# Reading a nanobody interface with ribosomal protein bS18

The target is bS18, a protein of the small ribosomal subunit, here from Actinomycetes. The sequence used may cover only one domain.

Target sequence: MSPRRADRKPLKPRPNPLDQAGITYIDYKDVGLLRTFLSDRGKIRSRRVTRVTVRQQRQLARAVKNAREMALLPYAPR

Starting nanobody (VHH): QVQLQESGGGLVQAGGSLRLSCAASGYTFSKYTEGWYRQAPGKEREFVAAINPSGKTGYADSVKGRFTISRDNAKNTVYLQMNSLKPEDTAVYYCAATRAGSTSDKNYWGQGTQVTVSS

The site on the target combines helical residues (Arg35, Asn66, Glu69 and Met70) with loop residues (Asp27 to Lys29, Ala71, Leu72 and Pro74 to Pro77). All structures and binding effects described here come from a structure prediction model, not from laboratory measurement.

Each candidate makes one replacement in the current lead, the best binder so far. The binder's three recognition loops are called CDR1, CDR2 and CDR3.

## T103W

Thr103, in the binder's CDR3, rests against the target's Tyr75 and Pro77. What happens when it becomes tryptophan, with its broad aromatic surface?

Prediction: The replacement is predicted to weaken binding, so the starting design remains the current lead. The model cannot place this candidate with confidence. One possible reason is that a double ring needs more room than threonine's position offers.

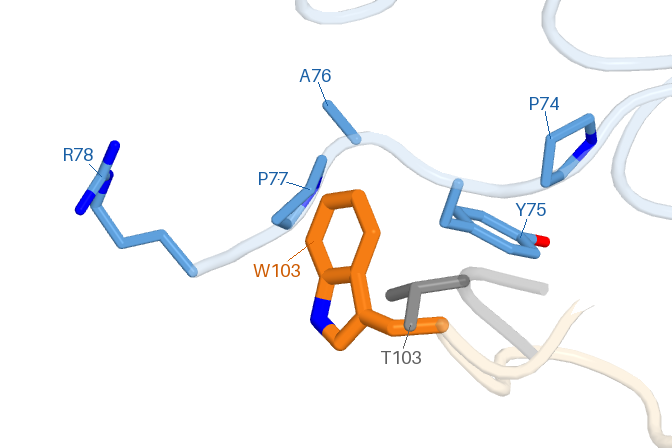
T103W is laid onto the earlier pose, with the old side chain gray, the new one orange and target residues Pro74 to Arg78 blue. Throughout, dashed lines are the polar contacts of just the one model drawn; the discussion ignores those that don't recur across predictions.

## S102I

Next door in CDR3, Ser102 forms a backbone-to-backbone hydrogen bond with the target's Tyr75. How does isoleucine fare here?

Prediction: Predicted affinity is lower, and serine stays. No reliable pose emerges. Isoleucine has the same backbone groups, but its branched side chain may favor a loop shape that misaligns them.

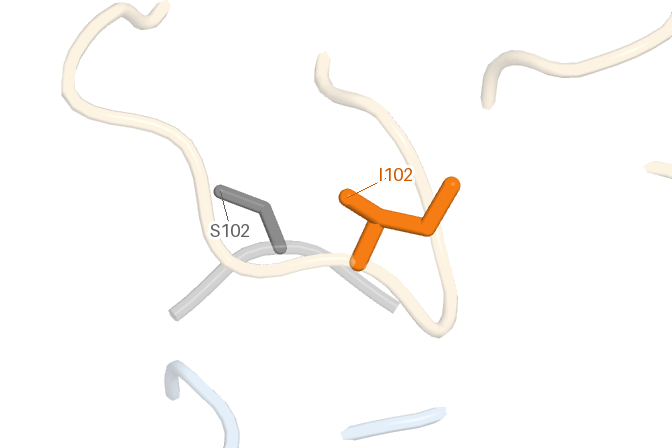
S102I is laid onto the earlier pose, with no target residue near enough to be drawn.

## I51L

Ile51 in CDR2 only grazes the target's Met70. What follows from changing it to leucine, which has the same atoms but branches one carbon farther out?

Prediction: This candidate is more likely to bind, by the model, and becomes the current lead, carrying I51L forward. Leu51 makes no consistent contact with the target, so the contacts do not explain the gain.

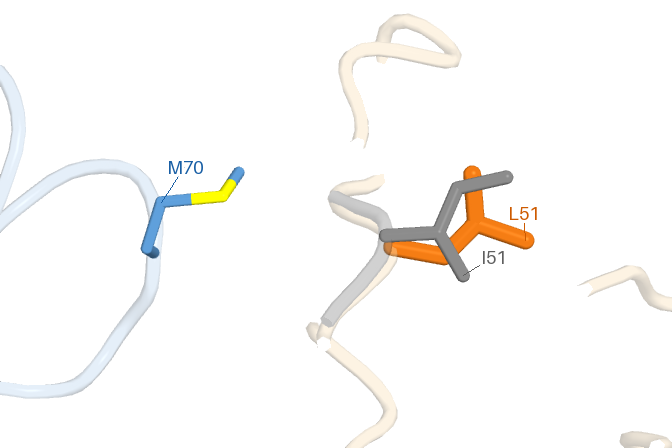
I51L is shown beside the target's Met70.

## G58E

Gly58 in CDR2 makes glancing contact with the target's Tyr28 and Met70. What does a glutamate side chain do in this spot?

Prediction: It is predicted to destabilize the complex greatly, and glycine is kept. The model finds no convincing arrangement of the two proteins. Glutamate may crowd a charge against largely nonpolar neighbors, or the loop may need glycine's backbone freedom.

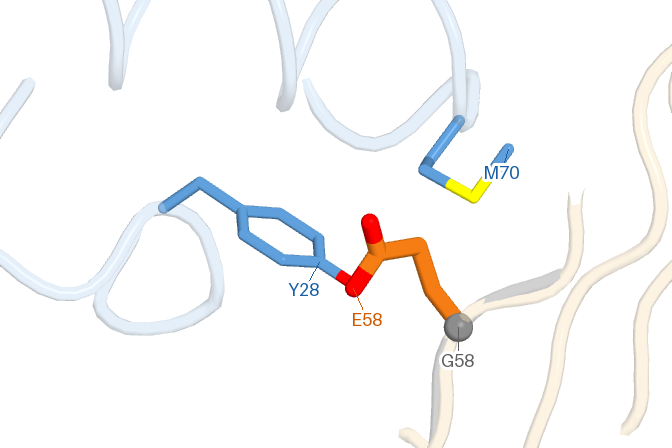
G58E is overlaid on the earlier pose, near the target's Tyr28 and Met70.

## K56I

Lys56 in CDR2 has three partners on the target: it hydrogen bonds to Asn66, forms a salt bridge with Glu69 and lies against Met70. What if it becomes hydrophobic isoleucine?

Prediction: Predicted affinity is far lower, so the current lead keeps lysine. The candidate's placement is uncertain. Isoleucine is shorter and has no charged amino group, so it probably cannot replace lysine's combination of reach and polar bonding.

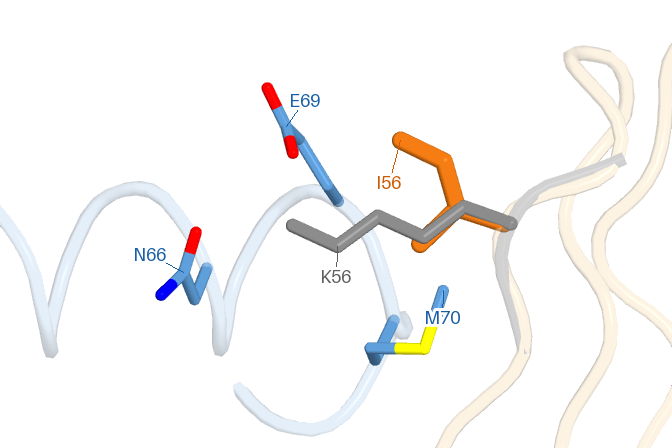
K56I is laid onto the earlier pose, with the target's Asn66, Glu69 and Met70.

## T103M

Return to the binder's Thr103, which sits against the target's Tyr75 and Pro77. How does flexible, unbranched methionine compare?

Prediction: The predicted effect is strongly negative, and threonine stays. Again there is no dependable pose. Methionine and tryptophan are both larger than threonine and lack its hydroxyl, which suggests that a compact polar residue suits this position. Size alone cannot explain why methionine costs more.

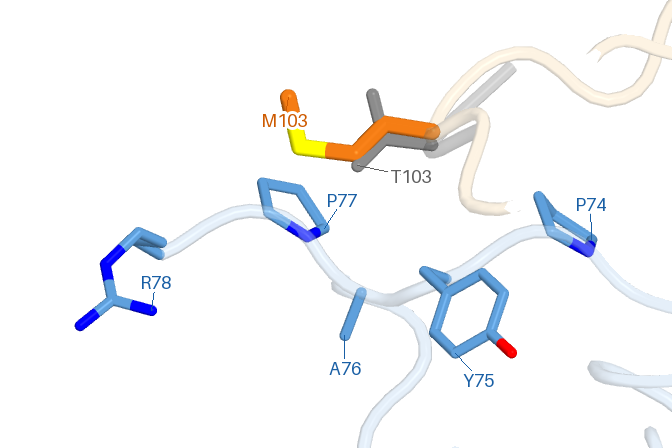
T103M appears beside target residues Pro74 to Arg78.

## D105P

Asp105 in CDR3 forms a salt bridge with the target's Arg35 and touches its Pro74. What is the effect of a rigid, uncharged proline?

Prediction: By the model, this candidate is less likely to bind, and it is set aside. Pro105 still meets the target's Pro74, but the salt bridge is gone. The missing charge is a plausible cause, and proline's restricted backbone may contribute.

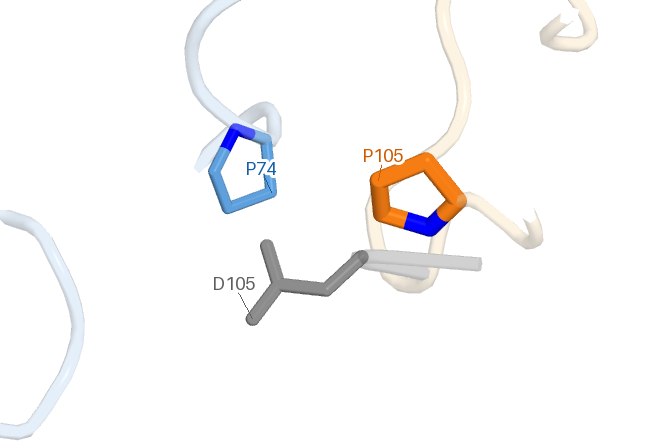
D105P is shown near the target's Pro74, with the old binder laid onto the new pose.

## N52R

Asn52 in CDR2 leans on the target's Met70, next to the acidic Glu69. What happens with a long, positively charged arginine here?

Prediction: The replacement is predicted to weaken binding sharply and is not retained. The model settles on no trustworthy pose. A nearby opposite charge helps only if the side chain fits, and arginine may be too large.

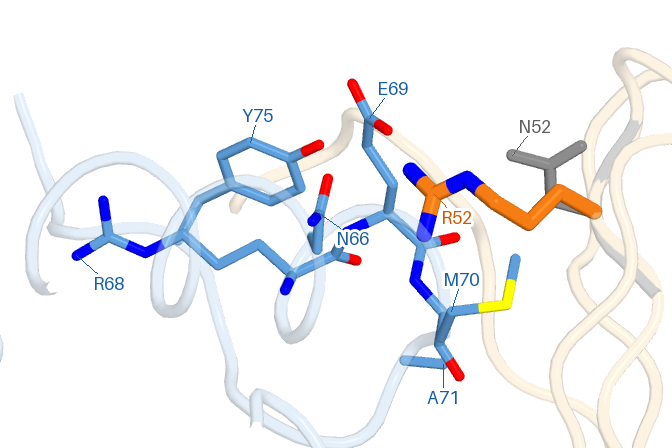
N52R is overlaid on the earlier pose, among the target's Asn66, Arg68 to Ala71, and Tyr75.

## D105W

The binder's Asp105 pairs with the target's Arg35 and contacts its Pro74. What comes of exchanging this small acid for tryptophan?

Prediction: The exchange is predicted to destabilize the complex, so aspartate remains. Trp105 spreads across the target's Ala71, Leu72, Leu73 and Pro74, but makes no salt bridge. Since proline also removes the charge and ranks lower, the acid seems to be worth more here than broader nonpolar contact.

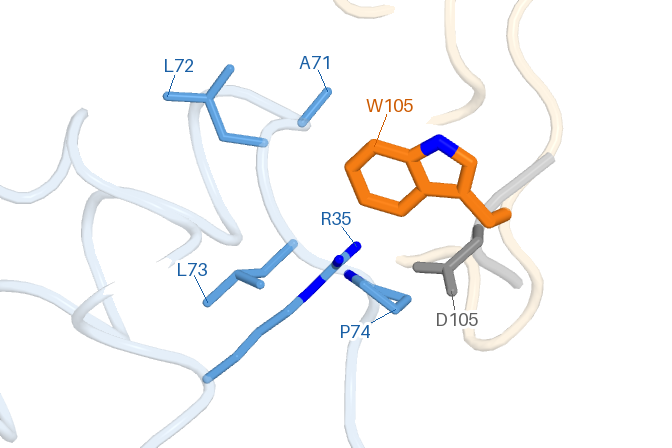
D105W is drawn with the target's Arg35 and Ala71 to Pro74.

## N52P

Consider again the binder's Asn52, which rests on the target's Met70. How does CDR2 respond to proline at this position?

Prediction: Predicted affinity is higher, and N52P joins I51L in the current lead. Pro52 fits against both Glu69 and Met70 of the target. The binder's Thr33 gains a hydrogen bond to the backbone of Glu69, and its Ser54 gains one to the same residue, while its Lys56 loses the salt bridge. The compact ring may hold CDR2 in a shape that better matches the end of this helix.

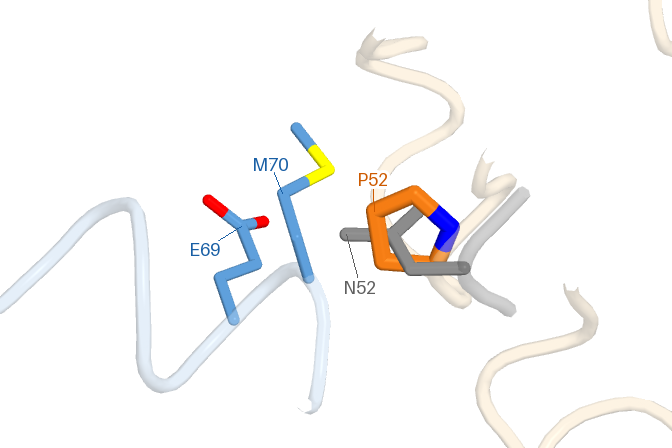
N52P is shown with the target's Glu69 and Met70.

## P52H

The binder's Pro52 now contacts the target's Glu69 and Met70. What if histidine, with a polar aromatic ring, takes its place?

Prediction: This candidate is far less likely to bind, by the model, and proline is kept. Its bound position cannot be assigned with confidence. Histidine and arginine both fare badly where the smaller asparagine and proline are accepted, which points to limited space.

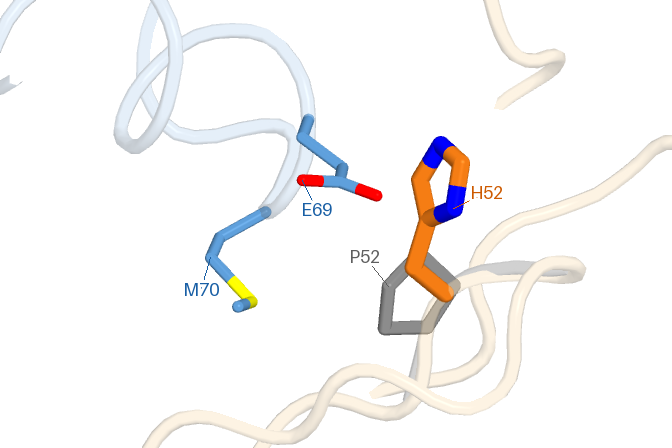
P52H is laid onto the earlier pose, beside the target's Glu69 and Met70.

## N107R

Asn107, near the end of CDR3, has no consistent partner on the target. What does replacing it with arginine do?

Prediction: It is predicted to strengthen binding, and the current lead now carries I51L, N52P and N107R. Arg107 hydrogen bonds to the backbone of the target's Ala71. Its length probably brings a donor to a carbonyl oxygen that asparagine cannot reach.

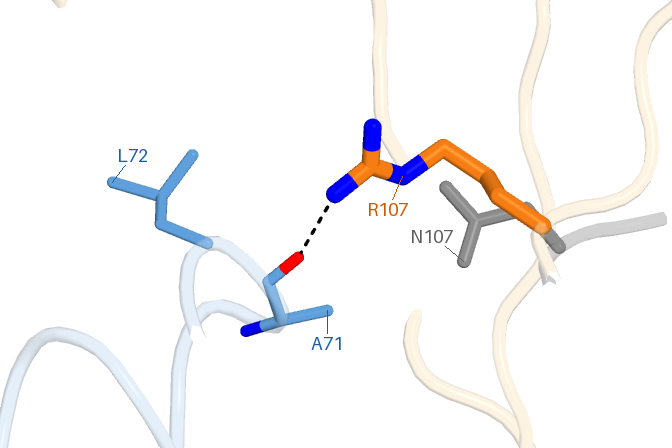
N107R appears next to the target's Ala71 and Leu72.

## R107I

The binder's Arg107 bonds to the backbone of the target's Ala71, in a nonpolar stretch that includes Leu72. How does isoleucine do in its place?

Prediction: The predicted effect is negative and large, so arginine stays. Ile107 holds no lasting contact with the target. It appears too short to reach, and its side chain cannot donate a hydrogen bond.

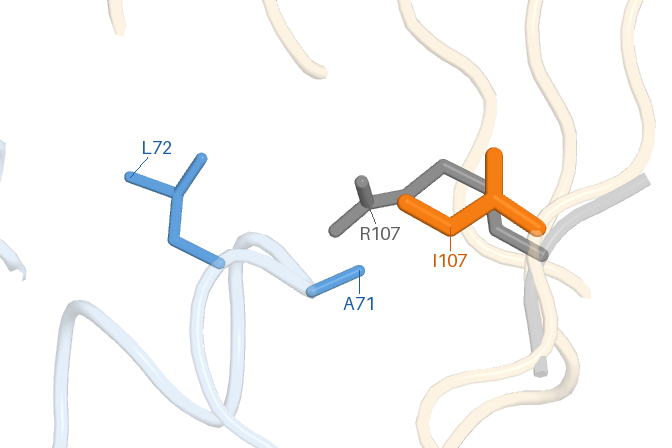
R107I is drawn with the target's Ala71 and Leu72.

## T98M

Thr98, early in CDR3, lies against the target's Ala71. What changes when it becomes the longer methionine?

Prediction: Predicted affinity is lower, and the current lead is unchanged. Met98 touches the same alanine and gains no other partner, so the contacts leave the decline unexplained.

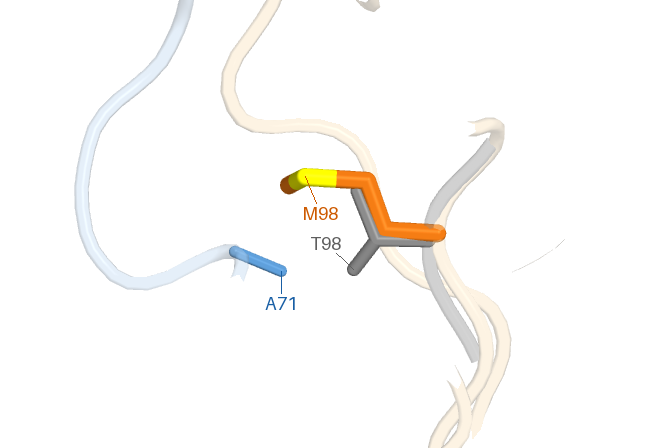
T98M is shown beside the target's Ala71.

## R107M

Take the binder's Arg107 again, with its hydrogen bond to the backbone of the target's Ala71. What about methionine, which is also long and flexible but is uncharged?

Prediction: Methionine is predicted to weaken binding, and arginine is retained. Met107 merely brushes Ala71. Of the four residues seen at this position, only arginine makes the hydrogen bond, suggesting that both reach and a donor tip matter.

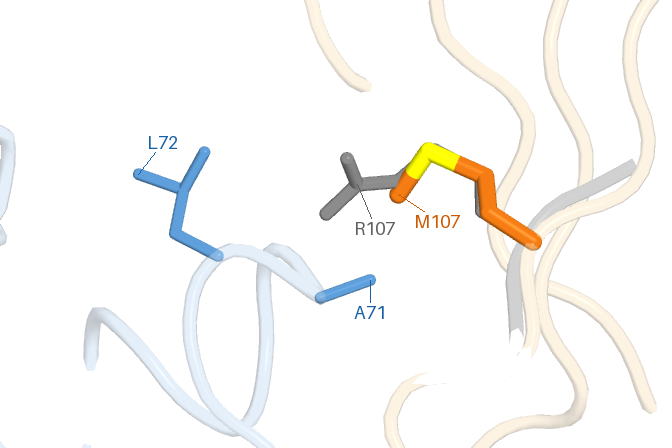
R107M appears with the target's Ala71 and Leu72.

## K56D

In the current lead, Lys56 hydrogen bonds to the target's Asn66 and rests along its Met70. What happens when aspartate reverses the charge?

Prediction: The reversal is predicted to destabilize the complex, so lysine stays. Asp56 keeps neither contact and sits near the target's Glu69, where the two acids probably repel. Together with K56I, this suggests that the position needs a long hydrogen-bond donor, even when no salt bridge forms.

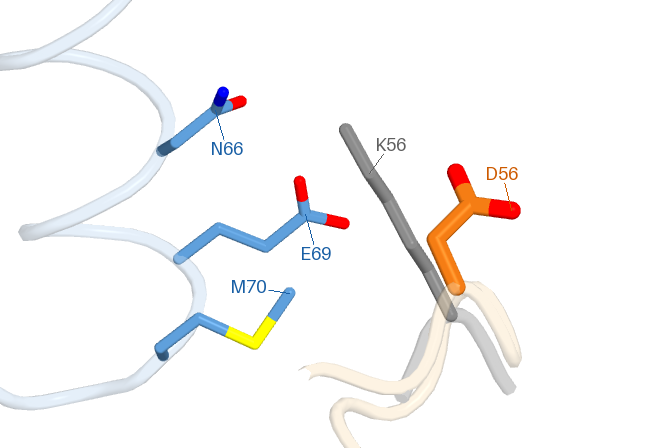
K56D is shown with the target's Asn66, Glu69 and Met70.

## S54L

Ser54 in CDR2 hydrogen bonds to the target's Glu69. How does the larger, nonpolar leucine compare?

Prediction: The predicted effect is negative, and serine is kept. Leu54 finds no regular partner, and three other binder residues lose contacts with the target: Thr33 with Met70, Pro52 with Glu69, and Lys56 its hydrogen bond to Asn66. The small serine may therefore help seat its neighbors as well as making its own bond.

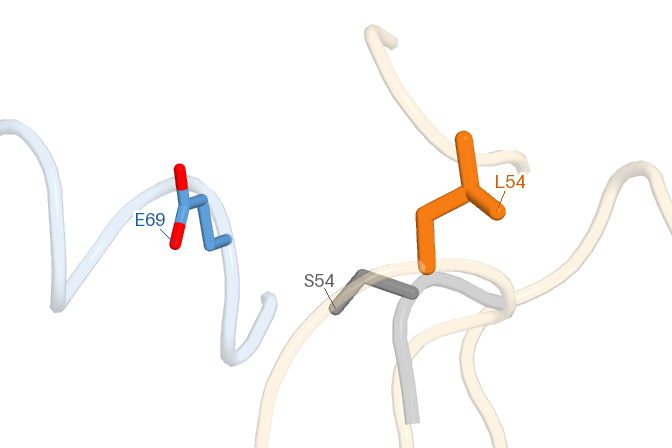
S54L is drawn beside the target's Glu69.

## I51L, N52P and N107R together

The best design of the series carries these three replacements. Its predicted affinity is far higher than that of the starting nanobody, and the model is moderately confident in its interface.

Final sequence: QVQLQESGGGLVQAGGSLRLSCAASGYTFSKYTEGWYRQAPGKEREFVAALPPSGKTGYADSVKGRFTISRDNAKNTVYLQMNSLKPEDTAVYYCAATRAGSTSDKRYWGQGTQVTVSS

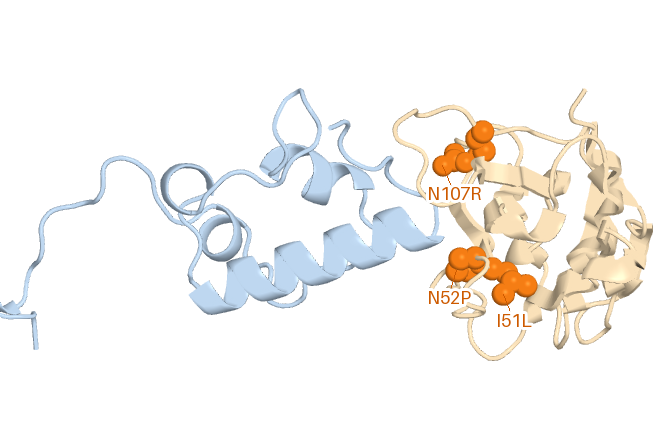
The whole final complex shows the target in pale blue and the binder in pale orange, with side chains that differ from the start as orange spheres.

## What does this target want from a binder?

Around the target's Asn66, Glu69 and Met70, the predictions favor a closely fitted CDR2: compact proline at 52, a small hydrogen-bonding serine at 54, a long lysine at 56 and glycine at 58. They also prefer leucine to isoleucine at 51, for no reason visible at the interface.

Along the target's loop from Ala71 to Pro77, they favor a CDR3 that bonds to the backbone, through the main chain of Ser102 and the long side chain of Arg107, with compact threonines at 98 and 103. Aspartate is preferred at 105, although its salt bridge to the target's Arg35 is absent from the final model, where only its contact with Pro74 remains.

Other binder residues support the modelled interface but are never varied. Thr33, Tyr37, Phe47 and Ala50 together cover the target's nonpolar stretch from Met70 to Leu72, and the binder's Asp61 pairs with the target's Lys29 while lying near the like-charged Asp27.

The predictions argue against bulky side chains at binder positions 52, 54, 98, 102 and 103, against acids at 56 and 58, and against trading the charged residues at 56, 105 and 107 for nonpolar ones. On this site, they favor close fit and well-placed polar groups over added hydrophobic surface.